The target is a ribosomal protein S18 acetylase RimI-like enzyme.

Target sequence: MEYVVIEPDAVSEPNLRADLLDTWIAATDAGGSVGFTAPAPVHLVAETLDLALDRVAAGKDLLGVLHNGERYVGMGMLVSSNSPLNPHWRTVLRVMVHPKYQGGGAGRILMDGLRRSAVELGLEQLMLTVRDGNSLEQFYGKLGYRVVGTHPRAVRVAEDDYRDELMLVTDLT

Starting nanobody, numbered sequentially along the chain: QVQLVESGGGLVQAGGSLRLSCAASGFTFSRFYMYWYRQAPGKEREWVAAIGRDSSTIEYADSVKGRFTISRDNAKNTVYLQMNSLKPEDTAVYYCYVYYGRGYWGQGTQVTVSA

Folding the sequences together gives this model.
Amino acid sequence: MEYVVIEPDAVSEPNLRADLLDTWIAATDAGGSVGFTAPAPVHLVAETLDLALDRVAAGKDLLGVLHNGERYVGMGMLVSSNSPLNPHWRTVLRVMVHPKYQGGGAGRILMDGLRRSAVELGLEQLMLTVRDGNSLEQFYGKLGYRVVGTHPRAVRVAEDDYRDELMLVTDLT
Amino acid sequence: QVQLVESGGGLVQAGGSLRLSCAASGFTFSRFYMYWYRQAPGKEREWVAAIGRDSSTIEYADSVKGRFTISRDNAKNTVYLQMNSLKPEDTAVYYCYVYYGRGYWGQGTQVTVSA
Repeated sequence: MEYVVIEPDAVSEPNLRADLLDTWIAATDAGGSVGFTAPAPVHLVAETLDLALDRVAAGKDLLGVLHNGERYVGMGMLVSSNSPLNPHWRTVLRVMVHPKYQGGGAGRILMDGLRRSAVELGLEQLMLTVRDGNSLEQFYGKLGYRVVGTHPRAVRVAEDDYRDELMLVTDLT
Repeated sequence: QVQLVESGGGLVQAGGSLRLSCAASGFTFSRFYMYWYRQAPGKEREWVAAIGRDSSTIEYADSVKGRFTISRDNAKNTVYLQMNSLKPEDTAVYYCYVYYGRGYWGQGTQVTVSA
């Protein structure tokens, strides 16, 4: 299991997109908090992935992936802001590992890789959000993230089912 | 080079059925999600159906759910669209699509459903 940074000129590699789309669909259908609810809306996931890859190709965002020697099995992104006031931090988005390839510390390998990439970019902080009411807060807590805020009723996962989002940060310095 | 070749279109009366095929070449077919789109005269091309690598992931546009079935045969590098209970509003050119580094379209096959 290897962490790899995808360079802007490598984003168009056909197996990369194919594996990341499959990973996102599988993570969604397994109940992951990855921007969609099961059953995965394949067409919309594909469109969202293409927009995300366009930002990587443009040099705006960093894409880190996991490769198991056969296929890409995980992804995460360091997403930059358009604001000139926050060049020192990025948002960690779209963190997922394909359900069939989870275990053996895959999530930790991915997050450790993203942290190293953030340090290499000269960033001073990373921020992410998690949906309250699942185990992701504890996972990120073990990685040195701390809760700094709550966005009440930030997501609606079903009719009359609202969840808060927790804002977590980690310092890289 | 990626090639997608659709076939199976034609003229059919409302309530009838057609089966479209798309023969694919130039890439490792079994690794890629495959799609059907359609374009009616004077309208924008619209997504119809998607199918995942092992056929376990399948999605349809609301307008065709329950009437259309997408399937694939990875041994023949072919994706299919079985269209049942056809309506005049299903009249369109139907396109096979794959994203292989960029989007690739077949030439399209005409489906015409008469009232």

All structures and binding effects here are computed estimates that only experiments could confirm.

What happens when the starting nanobody, the first template, takes Phe32Leu and Arg53His?

The calculation strongly disfavors the pair and finds no reliable pose. In the template, CDR1's Phe32 rests on target Pro14 and Ala18, while CDR2's Arg53 forms salt bridges with target Asp19 and Asp22. Histidine is shorter and mostly neutral, so it may fail to serve those acids.

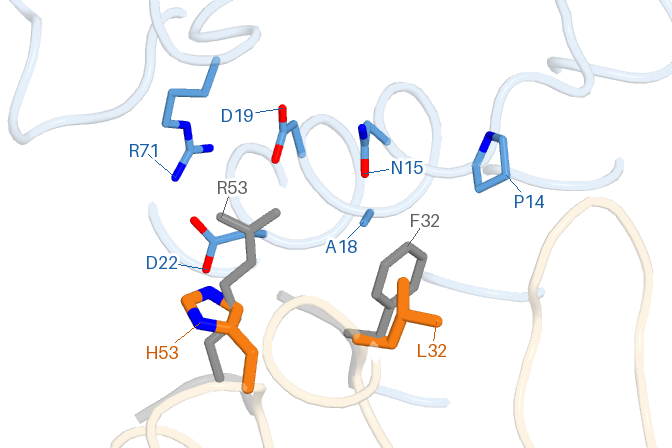
Arg53His and Phe32Leu near target Pro14, Ala18, Asp19 and Asp22, with old side chains gray, new ones orange and target residues blue. In every panel, a dashed line is a polar contact in that particular model; the discussion ignores those that don't recur across predictions.

How do Tyr33Arg and Tyr100Phe fare?

By the model, binding becomes far less likely, and the placement is uncertain. CDR1's Tyr33 lies against target Leu21, Ile25 and Val42 and hydrogen-bonds to Asp22, while CDR3's Tyr100 meets target Pro14. Arginine probably suits that largely greasy patch poorly, though either mutation could be responsible.

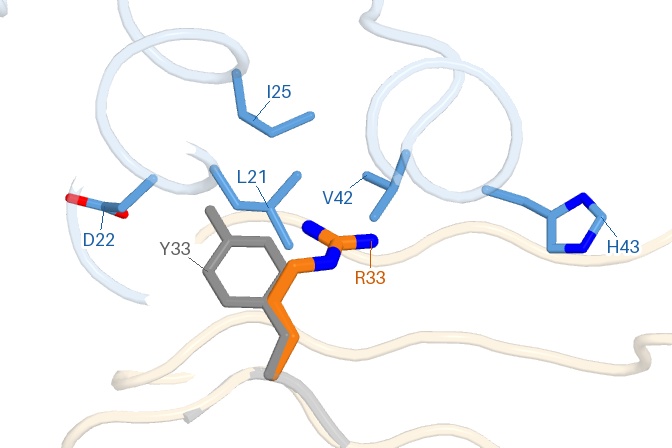
Tyr33Arg, overlaid on the template's pose, near target Leu21, Asp22, Ile25 and Val42.

What about Arg31Leu with Tyr35Thr, both in CDR1?

They are heavily disfavored, and no dependable complex emerges. The template's Arg31 touches target Asn15 and pairs with Asp19, a salt bridge leucine cannot make. Tyr35 only grazes target Leu21, Val42 and Ala46, and threonine has less reach.

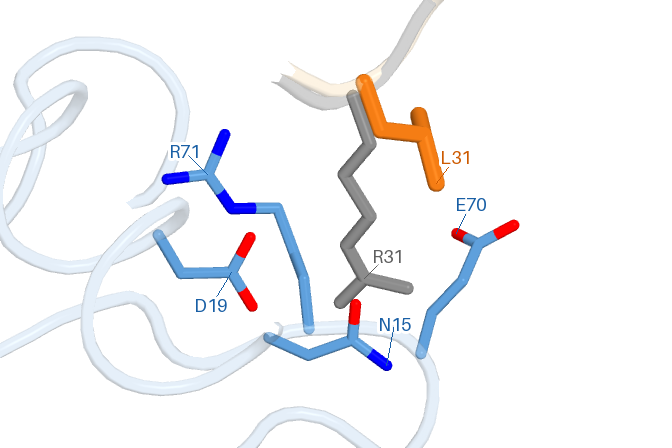
Arg31Leu, overlaid on the template's pose, near target Asn15 and Asp19.

Do Glu59Gln and Gly101Ser change the prediction?

Yes, the model rates this design more likely to bind, and it becomes the template. CDR2's Glu59 hydrogen-bonds to the backbone of target Val42 and His43, whereas Gln59 bonds to that of Ala40 and Val42. An amide can donate as well as accept hydrogen bonds, which may suit this exposed backbone. CDR3's Ser101 merely brushes target Pro14, and Tyr35 settles against target Val42.

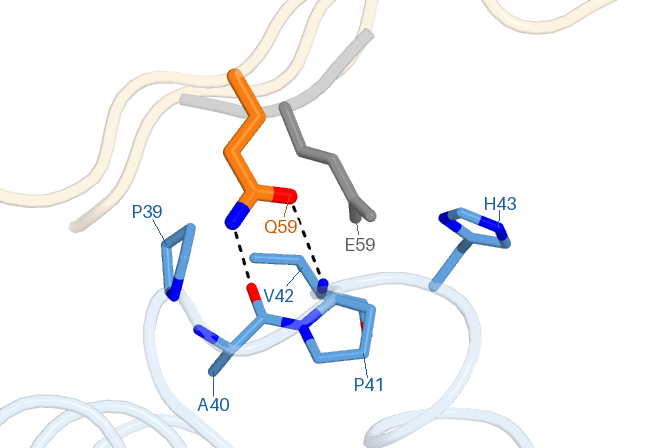
Glu59Gln beside target Ala40, Pro41, Val42 and His43.

What follows from Arg31His and Phe32Trp?

This round is strongly disfavored, with no trustworthy pose. Histidine is unlikely to preserve Arg31's bridge to target Asp19, and tryptophan may crowd target Pro14 and Ala18, where Phe32 sits.

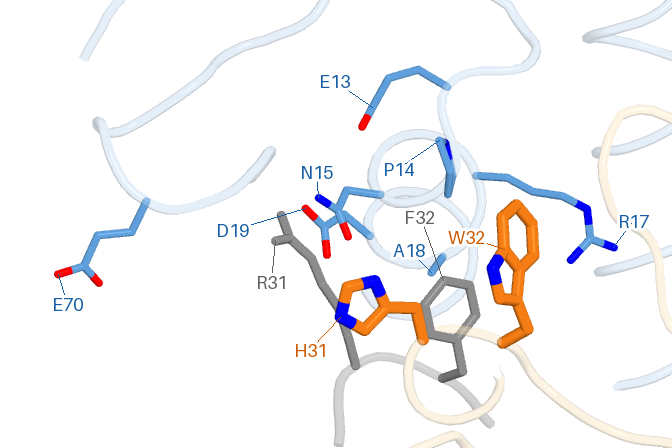
Arg31His and Phe32Trp near target Pro14, Asn15, Ala18 and Asp19.

How does the model treat Arg31Thr with Tyr33Phe?

It finds them much less likely to bind. Thr31 only skims target Asn15 and Ala18, losing the bridge to Asp19. Phe33 keeps tyrosine's contacts with target Leu21, Asp22, Ile25 and Val42 but lacks the hydroxyl that bonds to Asp22. The ring's packing survives, so the lost polar links are the likely cost.

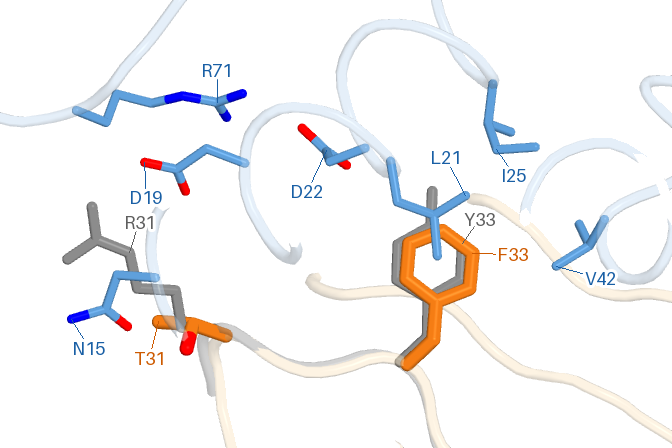
Tyr33Phe and Arg31Thr near target Asp19, Leu21, Asp22, Ile25 and Val42.

Where do Arg53Leu and Ser101Pro lead?

They lead to a strongly disfavored design that the model cannot place reliably. Leucine can replace neither Arg53's salt bridges to target Asp19 and Asp22 nor its hydrogen bond to the Ala18 backbone. Ser101 has little contact to lose, but proline could constrain CDR3.

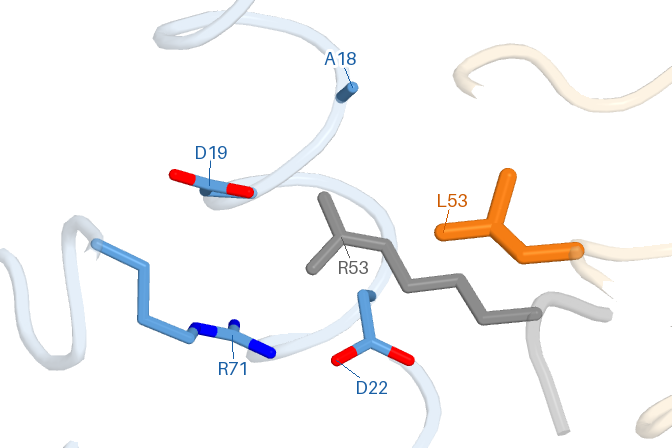
Arg53Leu near target Ala18, Asp19, Asp22 and Arg71.

What do Arg31Glu and Asp54Glu do?

The calculation disfavors them, though less severely. Glu31 gives up the bridge to target Asp19, and CDR2's Glu54 loses the one Asp54 makes with target Lys100. Arg53's bond to the target Ala18 backbone also goes, and new contacts elsewhere do not appear to compensate. The contacts leave unexplained why reversing a charge costs less than earlier rounds at position 31.

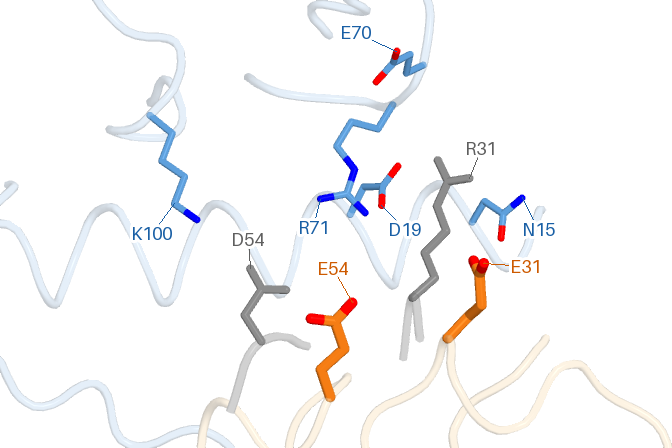
Arg31Glu and Asp54Glu near target Asn15, Asp19 and Lys100.

And Tyr35Lys together with Gln59Gly?

Binding is far less likely by the model, which settles on no clear pose. Both original residues touch target Val42. Lysine brings a charge toward that nonpolar side chain, and glycine removes the amide that bonds to the target backbone, so either could hurt.

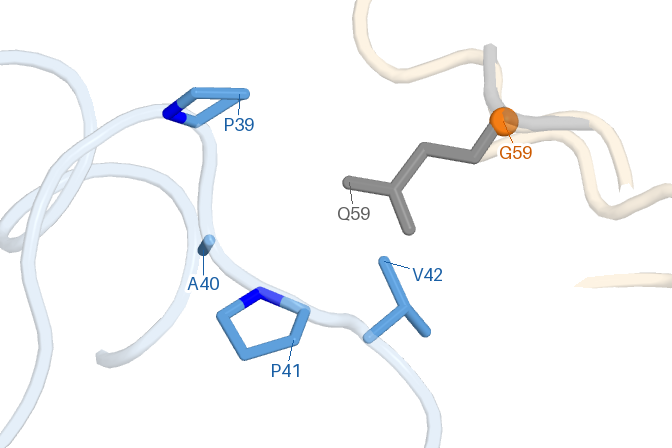
Gln59Gly, overlaid on the template's pose, near target Ala40 and Val42.

What comes of Phe32Ser and Gln59Glu?

The pair is heavily disfavored and yields no credible placement. Serine removes the ring lying on target Pro14 and Ala18, while glutamate cannot donate a hydrogen bond to the target loop around Ala40. The starting design binds in the model with Glu59, so that reversal is probably not the whole cause.

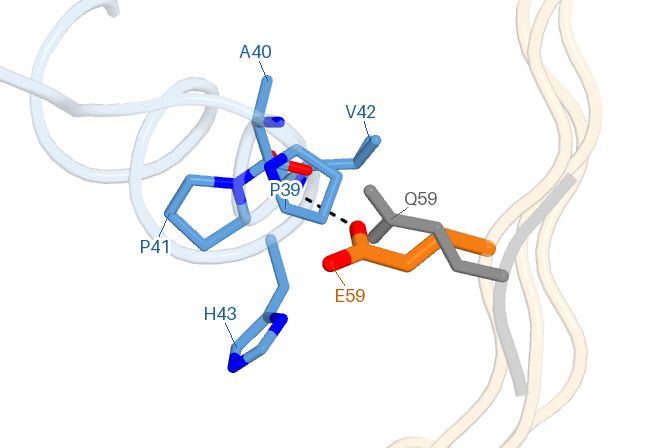
Gln59Glu beside target Ala40, Val42 and His43.

How is Arg31His judged alongside Tyr33Met?

It is judged much less likely to bind, with the pose unresolved. Methionine is hydrophobic enough for target Leu21, Ile25 and Val42, but has neither Tyr33's flat ring nor its hydroxyl for Asp22. His31 again puts the bridge to target Asp19 at risk.

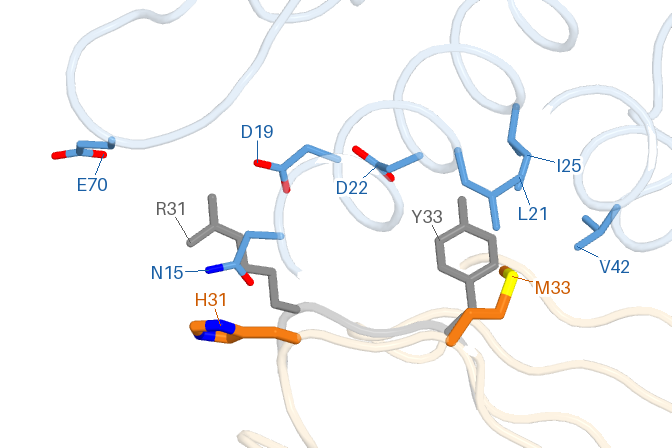
Tyr33Met and Arg31His near target Asp19, Leu21, Asp22 and Ile25.

What is the effect of Phe32Leu with Tyr35Trp?

The calculation strongly disfavors it. Trp35 extends from target Val42 to His43 and Ala46, but Leu32 leaves target Pro14 and only brushes Ala18. CDR2's Thr57 also loses target Ile25. The bulkier ring may shift the fit, so broader contact need not be better.

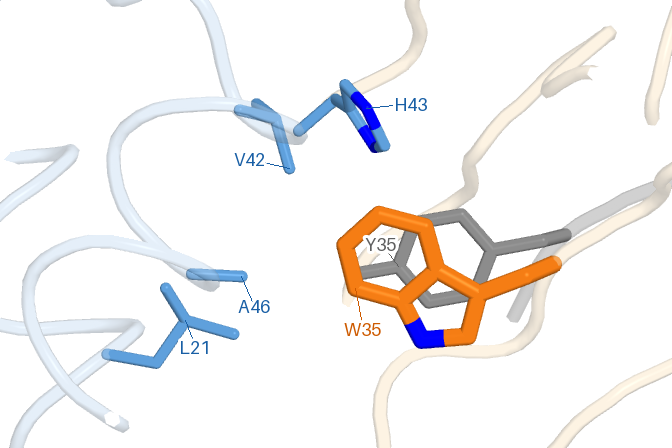
Tyr35Trp near target Val42, His43 and Ala46.

What if CDR2 takes Arg53Thr and Asp54Ile?

By the model, the design is far less likely to bind and has no convincing pose. Neutral side chains replace the partners of target Asp19, Asp22 and Lys100, and the loss of those charge pairs plausibly explains the result.

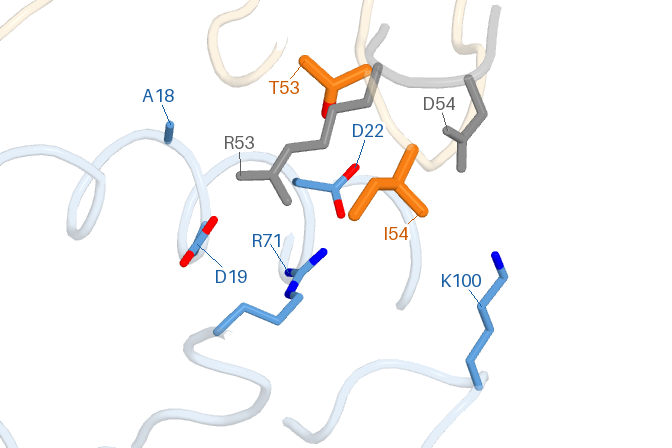
Arg53Thr and Asp54Ile near target Asp19, Asp22 and Lys100.

How do Phe32Asn and Tyr99Gln turn out?

The calculation strongly favors them, and both enter the template. CDR3's Tyr99 leans only on target Arg17, whereas Gln99 keeps that contact and hydrogen-bonds to Asp50 and the Ala46 backbone. Ser101 now meets target Ser12 and bonds to Arg17 through its own backbone, and the nanobody's Ala50 reaches target Val42. Asn32 scarcely touches target Ala18, so a ring there is dispensable in this setting. The new polar network probably drives the gain, although neither mutation is tested alone.

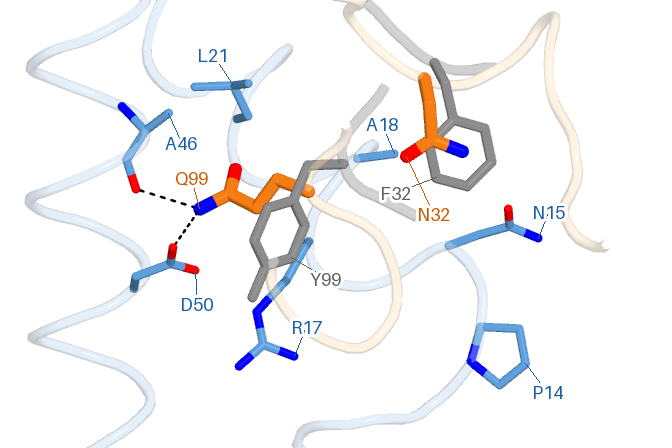
Tyr99Gln and Phe32Asn near target Arg17, Ala18, Ala46 and Asp50.

On this template, what do Arg31His and Gln59Leu bring?

They make binding much less likely by the model, leaving no reliable pose. Arg31 here bonds to the backbone of target Glu70 as well as pairing with Asp19, a span histidine probably cannot cover. Leucine could touch target Val42 but cannot make Gln59's hydrogen bonds.

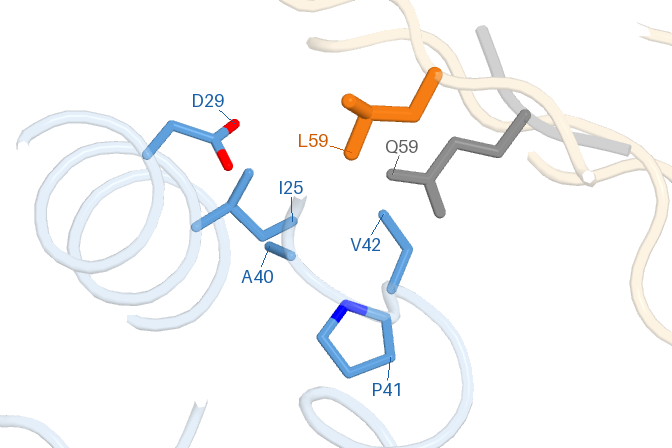
Gln59Leu near target Ala40, Pro41 and Val42.

What about Tyr35Trp paired with Ser101Asp?

This pair is disfavored. Asp101 keeps serine's contacts with target Ser12 and Arg17, and the nanobody's Thr28 gains a bond to target Asn15. Trp35 adds target Ala46, but Gln99 loses its hold on that residue and Ala50 parts from target Val42. Tryptophan may be displacing useful neighbors.

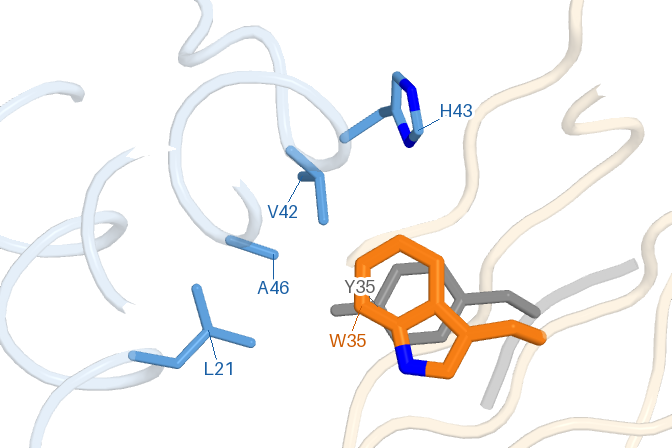
Tyr35Trp beside target Val42, His43 and Ala46.

Do Thr57Ile and Ile58Thr, both in CDR2, make a difference?

They do: the calculation favors them, and both are kept. Thr57 just grazes target Val42, while Ile57 also lightly reaches Ile25 and Asp29. Position 58 has no steady target contact before or after. A larger nonpolar group may suit this edge, but such faint contacts do not really explain the gain.

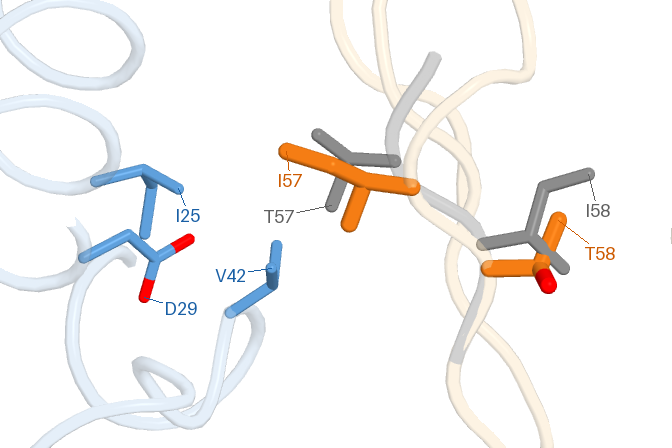
Thr57Ile and Ile58Thr near target Ile25, Asp29 and Val42.

Which design comes out best overall?

It carries Phe32Asn, Thr57Ile, Ile58Thr, Glu59Gln, Tyr99Gln and Gly101Ser. By the model, it is far more likely to bind than the start, and its interface is predicted with confidence.

Final sequence: QVQLVESGGGLVQAGGSLRLSCAASGFTFSRNYMYWYRQAPGKEREWVAAIGRDSSITQYADSVKGRFTISRDNAKNTVYLQMNSLKPEDTAVYYCYVQYSRGYWGQGTQVTVSA

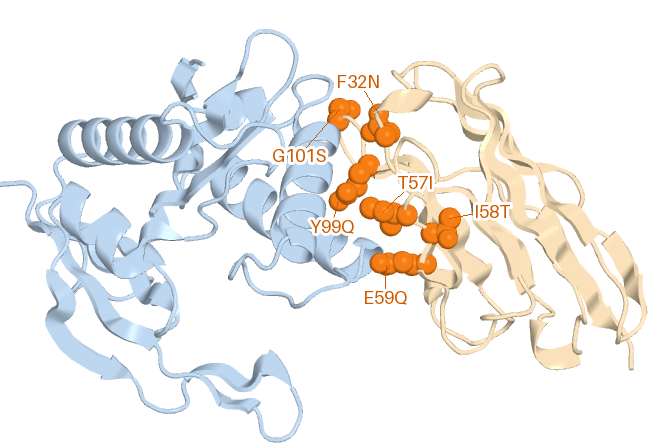
The final complex, with the target pale blue, the nanobody pale orange and side chains that differ from the start as orange spheres.

So what does this target want from a binder?

The predictions favor arginines at nanobody positions 31 and 53, facing target Asp19 and Asp22, and tyrosine at 33, with its ring on target Leu21, Ile25 and Val42 and its hydroxyl on Asp22. Around them, Tyr35, Trp47 and Ala50 cover target Val42 and His43. Neutral amides are favored at 59, for the backbone of target Ala40 and Val42, and at 99, for target Asp50 and the Ala46 backbone. Tyr100 and Ser101 complete the contact at target Pro14, Ser12 and Arg17.

The calculation disfavors designs that replace either arginine or Tyr33, put tryptophan at 35, or remove the amide at 59. Since mutations always come in pairs, these preferences are inferred from recurring patterns.